# Fitting a minibinder to a DUF177 protein

The surface covered by this binder belongs to a DUF177 domain-containing protein from Verrucomicrobiota. It includes a strand edge, a helix bearing both acidic and greasy side chains, the loop after that helix, and a largely hydrophobic stretch near the C-terminus. The binder has 70 residues and three helices.

Target sequence: MIKIHINQIPEGETLHLEGEMDPASLGLEEGGAQPLGLLSYTLDVGLSAGGLFATGTLAQKMKMTCVSCLQPFEYCLMVENFALQKELDGCELVDLTFEVREDIHLLLPMHPRCDLGGDKKCPVQFPQRVASSQEVSEARPVWAALDHIKL

Starting binder: GFDYYYRRRRIRRRIRRIAEAVREFLRENGGRKEALEYLIKRLESLASVMHDPDVIQALFEMIEFLRKLQ

Computed backbone of the complex, before any changes:
Amino acid sequence: MIKIHINQIPEGETLHLEGEMDPASLGLEEGGAQPLGLLSYTLDVGLSAGGLFATGTLAQKMKMTCVSCLQPFEYCLMVENFALQKELDGCELVDLTFEVREDIHLLLPMHPRCDLGGDKKCPVQFPQRVASSQEVSEARPVWAALDHIKL
Amino acid sequence: GFDYYYRRRRIRRRIRRIAEAVREFLRENGGRKEALEYLIKRLESLASVMHDPDVIQALFEMIEFLRKLQ
């Protein structure tokens, strides 16, 4: 868990934090990744406009299964531009775990292959990208839905 | 609010990257059944951890599209 004590944040400056957390609350196995060791973080946390902001990096080693060759491989997820902004609710203790969980899941590889690290070759390779024209055409409605997000 | 524009903008950008990854997946794998099932499971898992209803809706639209390919 990553919890911030508001009274420790210096006025007009950031609080620098380095640490590790147990990844059990991140649900990585539901995202197709078995955690190896702890999540490490380096954060700068500050107050602005009545809210909390945090920026920094996260790192989590994990085991994943290659979707092509089905062999397990080790992958290190690096979140180099972690950033969040959060409204304060009057509580002294602020928990960042849910925002960390969201960001990590958004950055997990959607198509993990054992050659992601660049130091191996996957024994199963496809010489070219091939999709039927029908399948490509049908993908467009999904993209159009993203164009209509009113945020 | 303070977190309103920044976080929503980050989430929108990441959803667009996921849509691009799905598109690249389809170009590379041609609708192989095992790969489609894996991708659907990944998108369902992602939807279960999101809070923004627009993000969840976009993810379910991708899931429904992929299920129609099966």
């Amino acid at each position: 868990m990553i919890k911030i004590h508001i009274n420790q944040i210096p006025e007009g400056e950031t609080l620098h934090l380095e640490g590790e957390m147990d990844p059990a609350s991140l649900g990585l196995e539901e995202g197709g990744a078995q955690p190896l060791g702890l999540l490490s973080y380096t954060l700068d946390v500050g107050l602005s406009a009545g809210g909390l902001f945090a920026t920094g990096t996260l790192a989590q080693k994990m085991k994943m299964t290659c979707v092509s060759c089905l062999q397990p491989f080790e992958y290190c997820l690096m979140v180099e531009n972690f950033a969040l902004q959060k409204e304060l609710d009057g509580c002294e203790l602020v928990d960042l775990t849910f925002e960390v969980r969201e960001d990590i899941h958004l950055l997990l590889p959607m198509h993990p292959r054992c050659d992601l690290g660049g130091d191996k070759k996957c024994p199963v390779q496809f010489p070219q990208r091939v999709a039927s024209s029908q399948e490509v055409s049908e993908a467009r409605p999904v993209w159009a839905a993203l164009d209509h997000i009113k945020l | 609010g303070f977190d309103y524009y920044y976080r929503r903008r980050r989430i929108r950008r990441r959803i667009r990257r996921i849509a691009e990854a799905v598109r690249e997946f389809l170009r590379e794998n041609g609708g192989r059944k095992e790969a489609l099932e894996y991708l659907i499971k990944r998108l369902e898992s992602l939807a279960s951890v999101m809070h923004d209803p627009d993000v969840i809706q976009a993810l379910f639209e991708m899931i429904e599209f992929l299920r129609k390919l099966q």

All structures and binding effects here are model predictions, and experiments might show something different. Each mutant carries one or two swaps in the binder and is compared with the working design, the best one so far.

## 1. Arg10 to Lys and Glu61 to Gly

What happens when Arg10 in helix 1 becomes Lys and Glu61 in helix 3 becomes Gly?

Prediction: Affinity stays about the same, and the starting binder remains the working design. Lys10 keeps the salt bridge to target Asp103 but lacks arginine's hydrogen bond to the target's Ala83 backbone. Position 61 only grazes the target with either residue. Retaining the charge at position 10 may be enough here.

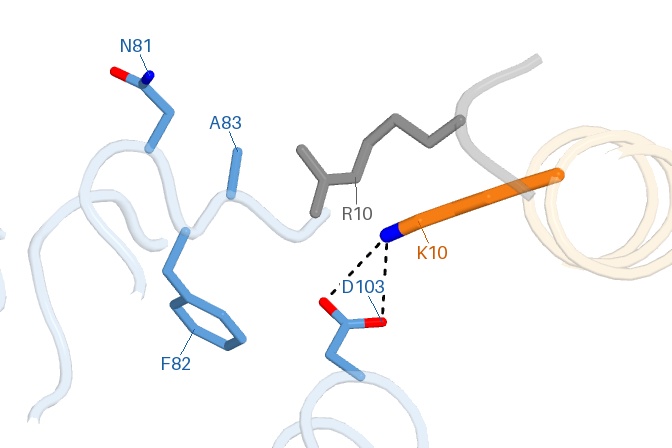
Arg10 to Lys near target Ala83 and Asp103, with the old side chain gray, the new one orange and target residues blue. Throughout, dashed lines are the polar contacts of just the one model drawn; only those that persist from model to model count as bonds in the text.

## 2. His51 to Arg

How does the binder respond to His51 to Arg, in the loop after helix 2?

Prediction: Predicted affinity rises, and this mutant becomes the working design. His51 rests against target Phe98 and hydrogen-bonds to Glu102. Arg51 stays against Phe98 and adds salt bridges to target Glu99 and Glu102. Its long, reliably positive side chain probably suits this acidic patch well enough to offset the like charge of target Lys86 nearby.

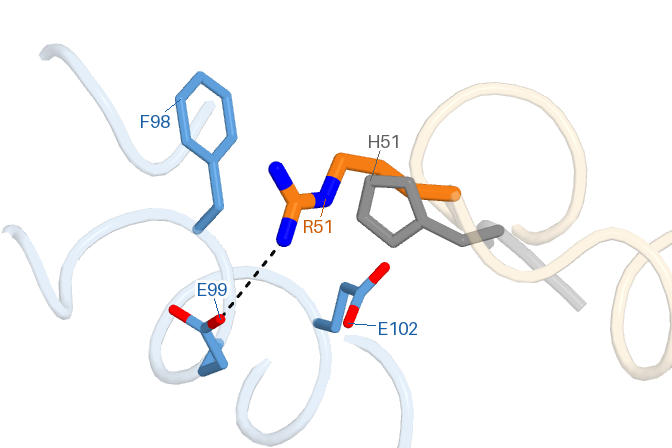
His51 to Arg, with target Phe98, Glu99 and Glu102.

## 3. Lys68 to Glu

What does Lys68 to Glu, a charge reversal in helix 3, do?

Prediction: Expected binding is essentially unchanged, so the swap is dropped. Neither side chain makes a lasting contact with the target, which probably explains why the sign of the charge matters so little.

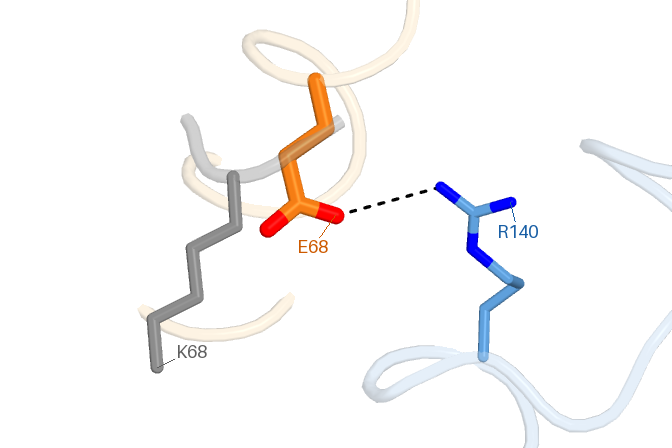
Lys68 to Glu, with target Arg140.

## 4. Arg14 to Lys

What follows from Arg14 to Lys in helix 1?

Prediction: Modelled affinity holds level, and Arg14 stays. Arginine lies against target Leu106 and pairs with both Glu102 and Asp103. Lysine keeps Leu106 and the Glu102 salt bridge, suggesting that the link to Asp103 is dispensable.

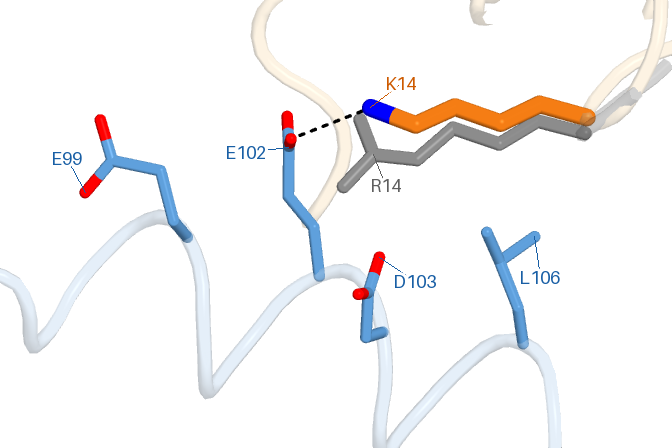
Arg14 to Lys, with target Glu99, Glu102, Asp103 and Leu106.

## 5. Glu61 to Asp and Leu69 to Ala

How does helix 3 take two shorter side chains, Glu61 to Asp and Leu69 to Ala?

Prediction: The mutant is expected to bind about as well, and neither swap is kept. Glu61 brushes target Ile149 and Leu69 brushes target Val142, while their replacements have no steady partner. Such glancing contacts seem to contribute little, although binder Arg8 and Ile11 also pick up target Leu151.

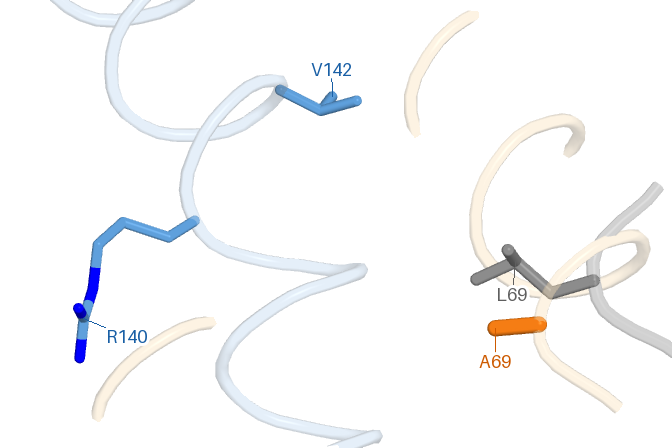
Leu69 to Ala, with target Arg140 and Val142.

## 6. Asp54 to Tyr

What comes of Asp54 to Tyr, early in helix 3?

Prediction: Computed affinity hardly moves, and Asp54 stays. The aspartate has no stable target contact in the working design, whereas tyrosine reaches target Leu151. Binder Arg8 and Ile11 also meet Leu151, while Ile15 leaves it for target Leu146. Contacts around this chain end can evidently rearrange without a net benefit.

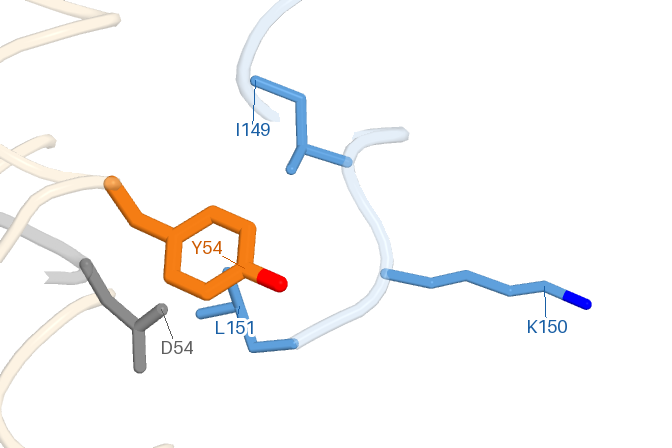
Asp54 to Tyr, with target Ile149, Lys150 and Leu151.

## 7. Arg23 to Asn and Phe65 to Trp

What is the effect of Arg23 to Asn in helix 1 together with Phe65 to Trp in helix 3?

Prediction: No clear change in affinity is expected, so the working design stands. Asn23 gives up arginine's contacts with target Trp143 and Leu146 and its salt bridge to Asp147. The larger ring at position 65 keeps target Val142 but trades Ala145 and Leu146 for Glu138 and Pro141, and the binder repositions. The swaps may offset each other, or both may matter little.

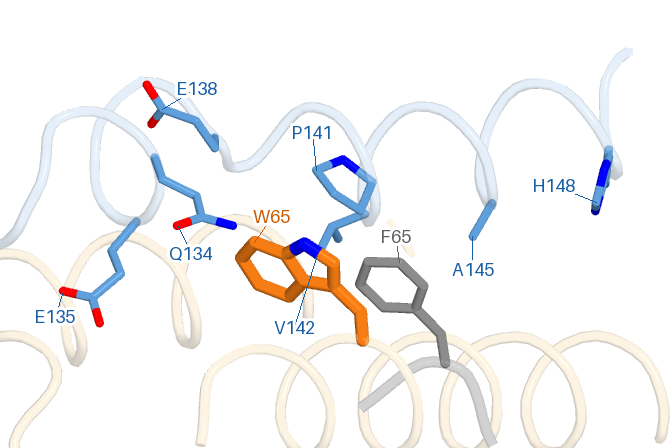
Phe65 to Trp, with target residues including Glu138, Pro141, Val142 and Ala145.

## 8. Ile18 to Leu

How does the design fare with Ile18 to Leu in helix 1?

Prediction: This mutant is expected to be a much weaker binder and is discarded. Ile18 nestles against target Leu106, but Leu18 finds no steady partner. Farther away, binder Arg51 loses its salt bridges to target Glu99 and Glu102. The two side chains are isomers, so the position of the branch probably matters for seating the binder.

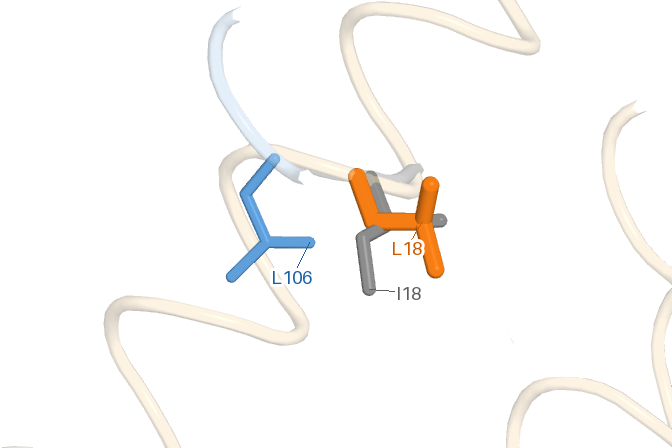
Ile18 to Leu, with target Leu106.

## 9. Arg17 to His and Ser45 to His

What do Arg17 to His in helix 1 and Ser45 to His in helix 2 bring?

Prediction: A stronger binder is expected, and both swaps enter the working design. His17 retains the contact with target Leu107 and adds a hydrogen bond to the Leu106 backbone. Ser45 only hydrogen-bonds to the target's Glu30 backbone. His45 fits against target Glu30, Gly31 and His105 and hydrogen-bonds to each. Filling this space may help, but either swap could be responsible.

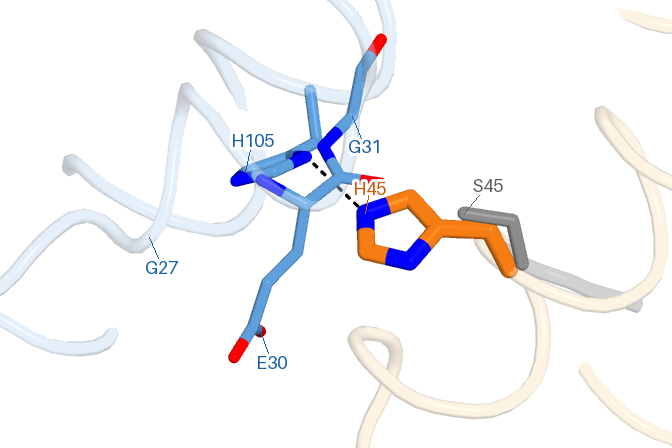
Ser45 to His, with target Gly27, Glu30, Gly31 and His105.

## 10. Ala21 to Glu and Val22 to Ile

What happens with neighbouring swaps in helix 1, Ala21 to Glu and Val22 to Ile?

Prediction: Predicted affinity rises, and both are carried forward. The longer Glu21 keeps alanine's contact with target Met110 and extends to His111. Val22 sits against target Leu146, while Ile22 just skims Trp143. The binder also shifts, bringing its Phe2 onto target Phe53, Thr55 and Leu84 and breaking its Arg14 salt bridges. The gain may come from this new seating and cannot be assigned to one swap.

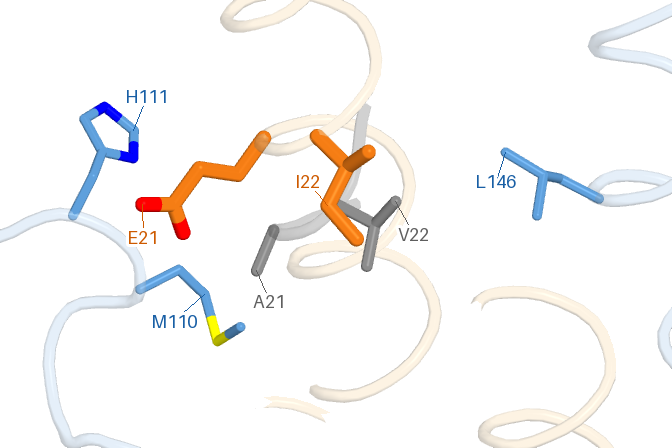
Ala21 to Glu and Val22 to Ile, with target Met110, His111 and Leu146.

## 11. Ile18 to Lys

What does a positive charge, Ile18 to Lys, do in the middle of helix 1?

Prediction: Predicted affinity falls, so Ile18 stays. Isoleucine now leans on target Met110. Lysine keeps that contact, reaches Leu106 and hydrogen-bonds to the target backbone at Leu106 and Leu108. Placing a charge among greasy residues probably costs more than those bonds repay. Since leucine also fares poorly, the site seems to favor isoleucine's shape as well as its hydrophobicity.

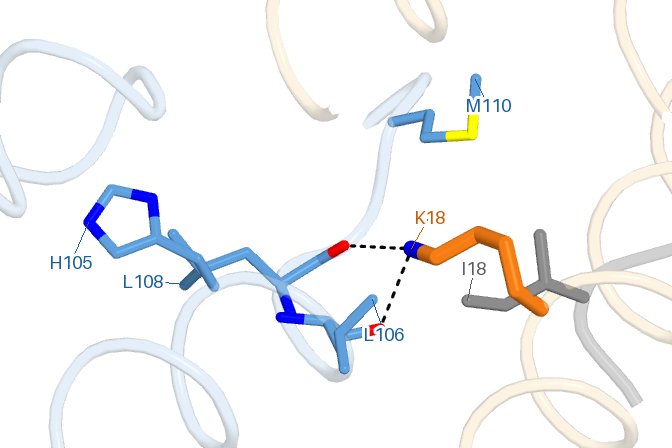
Ile18 to Lys, with target His105, Leu106, Leu108 and Met110.

## 12. Tyr4 to Lys and Ile11 to Leu

How do Tyr4 to Lys in the opening loop and Ile11 to Leu in helix 1 affect the binder?

Prediction: The mutant is expected to be a weaker binder and is set aside. Position 4 only grazes target Gln85 either way. Ile11 sits firmly against target Leu106, whereas Leu11 merely brushes Leu106 and Asp103. That looser fit is a plausible cause, though an effect of Lys4 cannot be excluded.

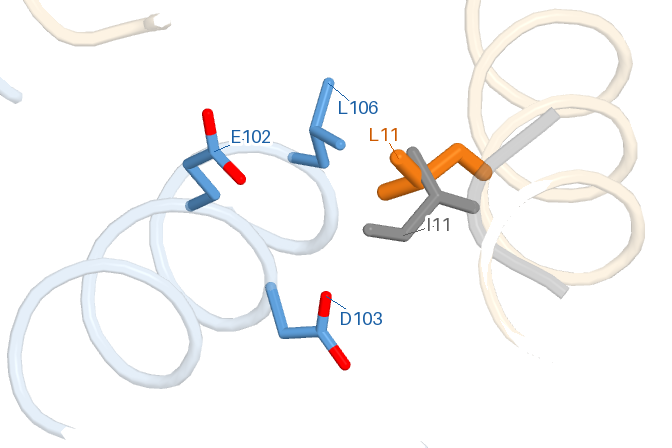
Ile11 to Leu, with target Glu102, Asp103 and Leu106.

## 13. Tyr38 to Ile

What results from Tyr38 to Ile in helix 2?

Prediction: Modelled affinity drops, and Tyr38 is retained. Its ring lies against target Val67, which the shorter isoleucine scarcely reaches. Binder Arg42 also loses a hydrogen bond to the target's Met110 backbone. Hydrophobicity alone seems insufficient without the ring's reach.

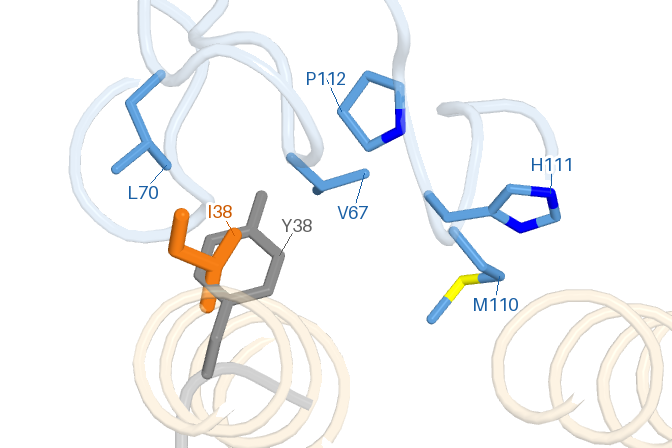
Tyr38 to Ile, with target Val67, Leu70, Met110, His111 and Pro112.

## 14. Leu46 to Phe and Arg51 to Lys

What follows when Leu46 in helix 2 becomes Phe and Arg51 in the next loop becomes Lys?

Prediction: Predicted affinity falls sharply, and both swaps are discarded. Phe46 keeps target His105 but exchanges Leu106 for Met110. Lys51 still touches target Phe98, yet loses arginine's salt bridges to Glu99 and Glu102 and the backbone hydrogen bond to Glu102. Lysine may span these acids less well, or the bulky ring may displace the loop. This mutant cannot separate the two explanations.

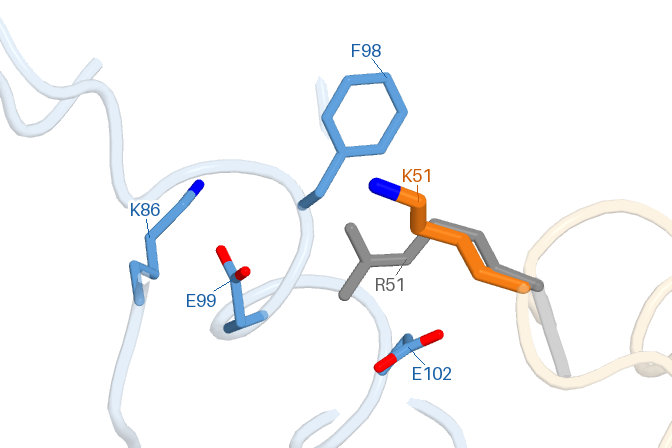
Arg51 to Lys, with target Lys86, Phe98, Glu99 and Glu102.

## 15. Phe25 to Ile

How does Phe25 to Ile, late in helix 1, turn out?

Prediction: This mutant is expected to be a stronger binder and becomes the working design. Both side chains rest against target His111. Meanwhile, binder Glu21 loses its contact with His111, and binder Arg42 and His45 lose hydrogen bonds to the target backbone at Met110 and Gly27, respectively. These contacts do not explain the gain.

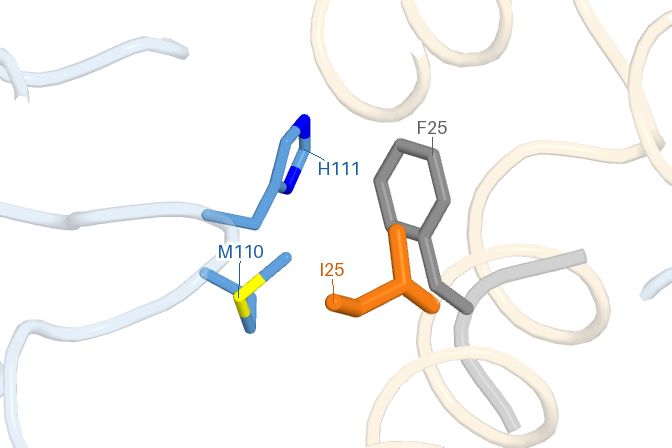
Phe25 to Ile, with target Met110 and His111.

## 16. His45 to Leu

What does His45 to Leu do in helix 2?

Prediction: Expected affinity is about level, and His45 stays. Leucine still covers target Glu30 and His105, but loses the Gly31 contact and the hydrogen bond to His105. Nearby, binder Arg42 switches its hydrogen bond from the target's Pro109 backbone to that of His105. Filling the space may matter more here than histidine's polar bonds.

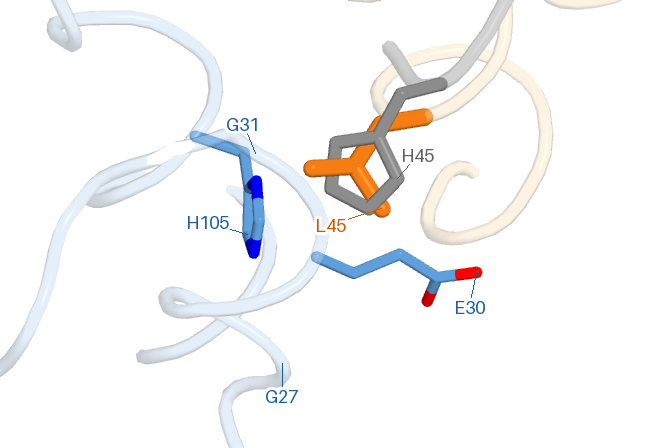
His45 to Leu, with target Gly27, Glu30, Gly31 and His105.

## The resulting design

The best design overall is mutant 15, which carries Arg17 to His, Ala21 to Glu, Val22 to Ile, Phe25 to Ile, Ser45 to His and His51 to Arg. It is expected to be a much stronger binder than the starting design, and its interface is modelled with confidence.

Final binder: GFDYYYRRRRIRRRIRHIAEEIREILRENGGRKEALEYLIKRLEHLASVMRDPDVIQALFEMIEFLRKLQ

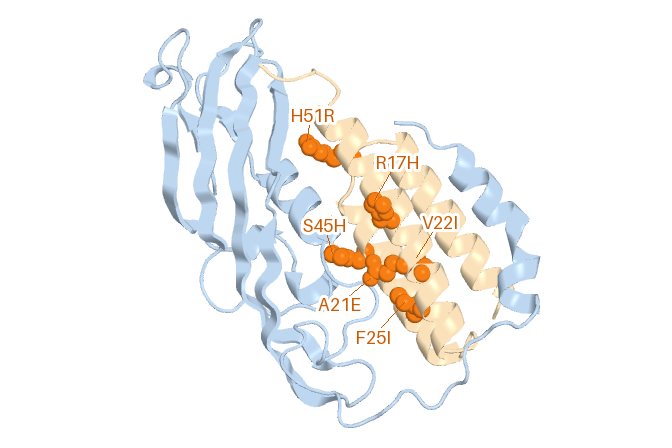
The whole final complex, with the target pale blue, the binder pale orange and side chains that differ from the start as orange spheres.

## What this target wants

The predictions favor a closely fitted hydrophobic center over target Leu106 and Met110, supplied by binder Ile11, Ile18, Leu43, Leu46 and Met50. Ile18 has the clearest support. Around this center, they favor the long Tyr38 ring at target Val67, isoleucine at binder position 25 against target His111, and a space-filling histidine or leucine at position 45. Binder Ile22 and Phe65 cover target Trp143, while binder Phe2 reaches the strands.

For target Glu99, Glu102 and Asp103, the predictions favor positive partners, notably binder Arg51, accompanied by Arg7 and Arg10. Lysine appears tolerable at positions 10 and 14, and the swaps tried at 54, 61, 68 and 69 make little difference.

The predictions argue against leucine or lysine at binder position 18 and isoleucine at 38. They also disfavor Lys4 with Leu11 and, strongly, Phe46 with Lys51, although those swaps are tested only in pairs.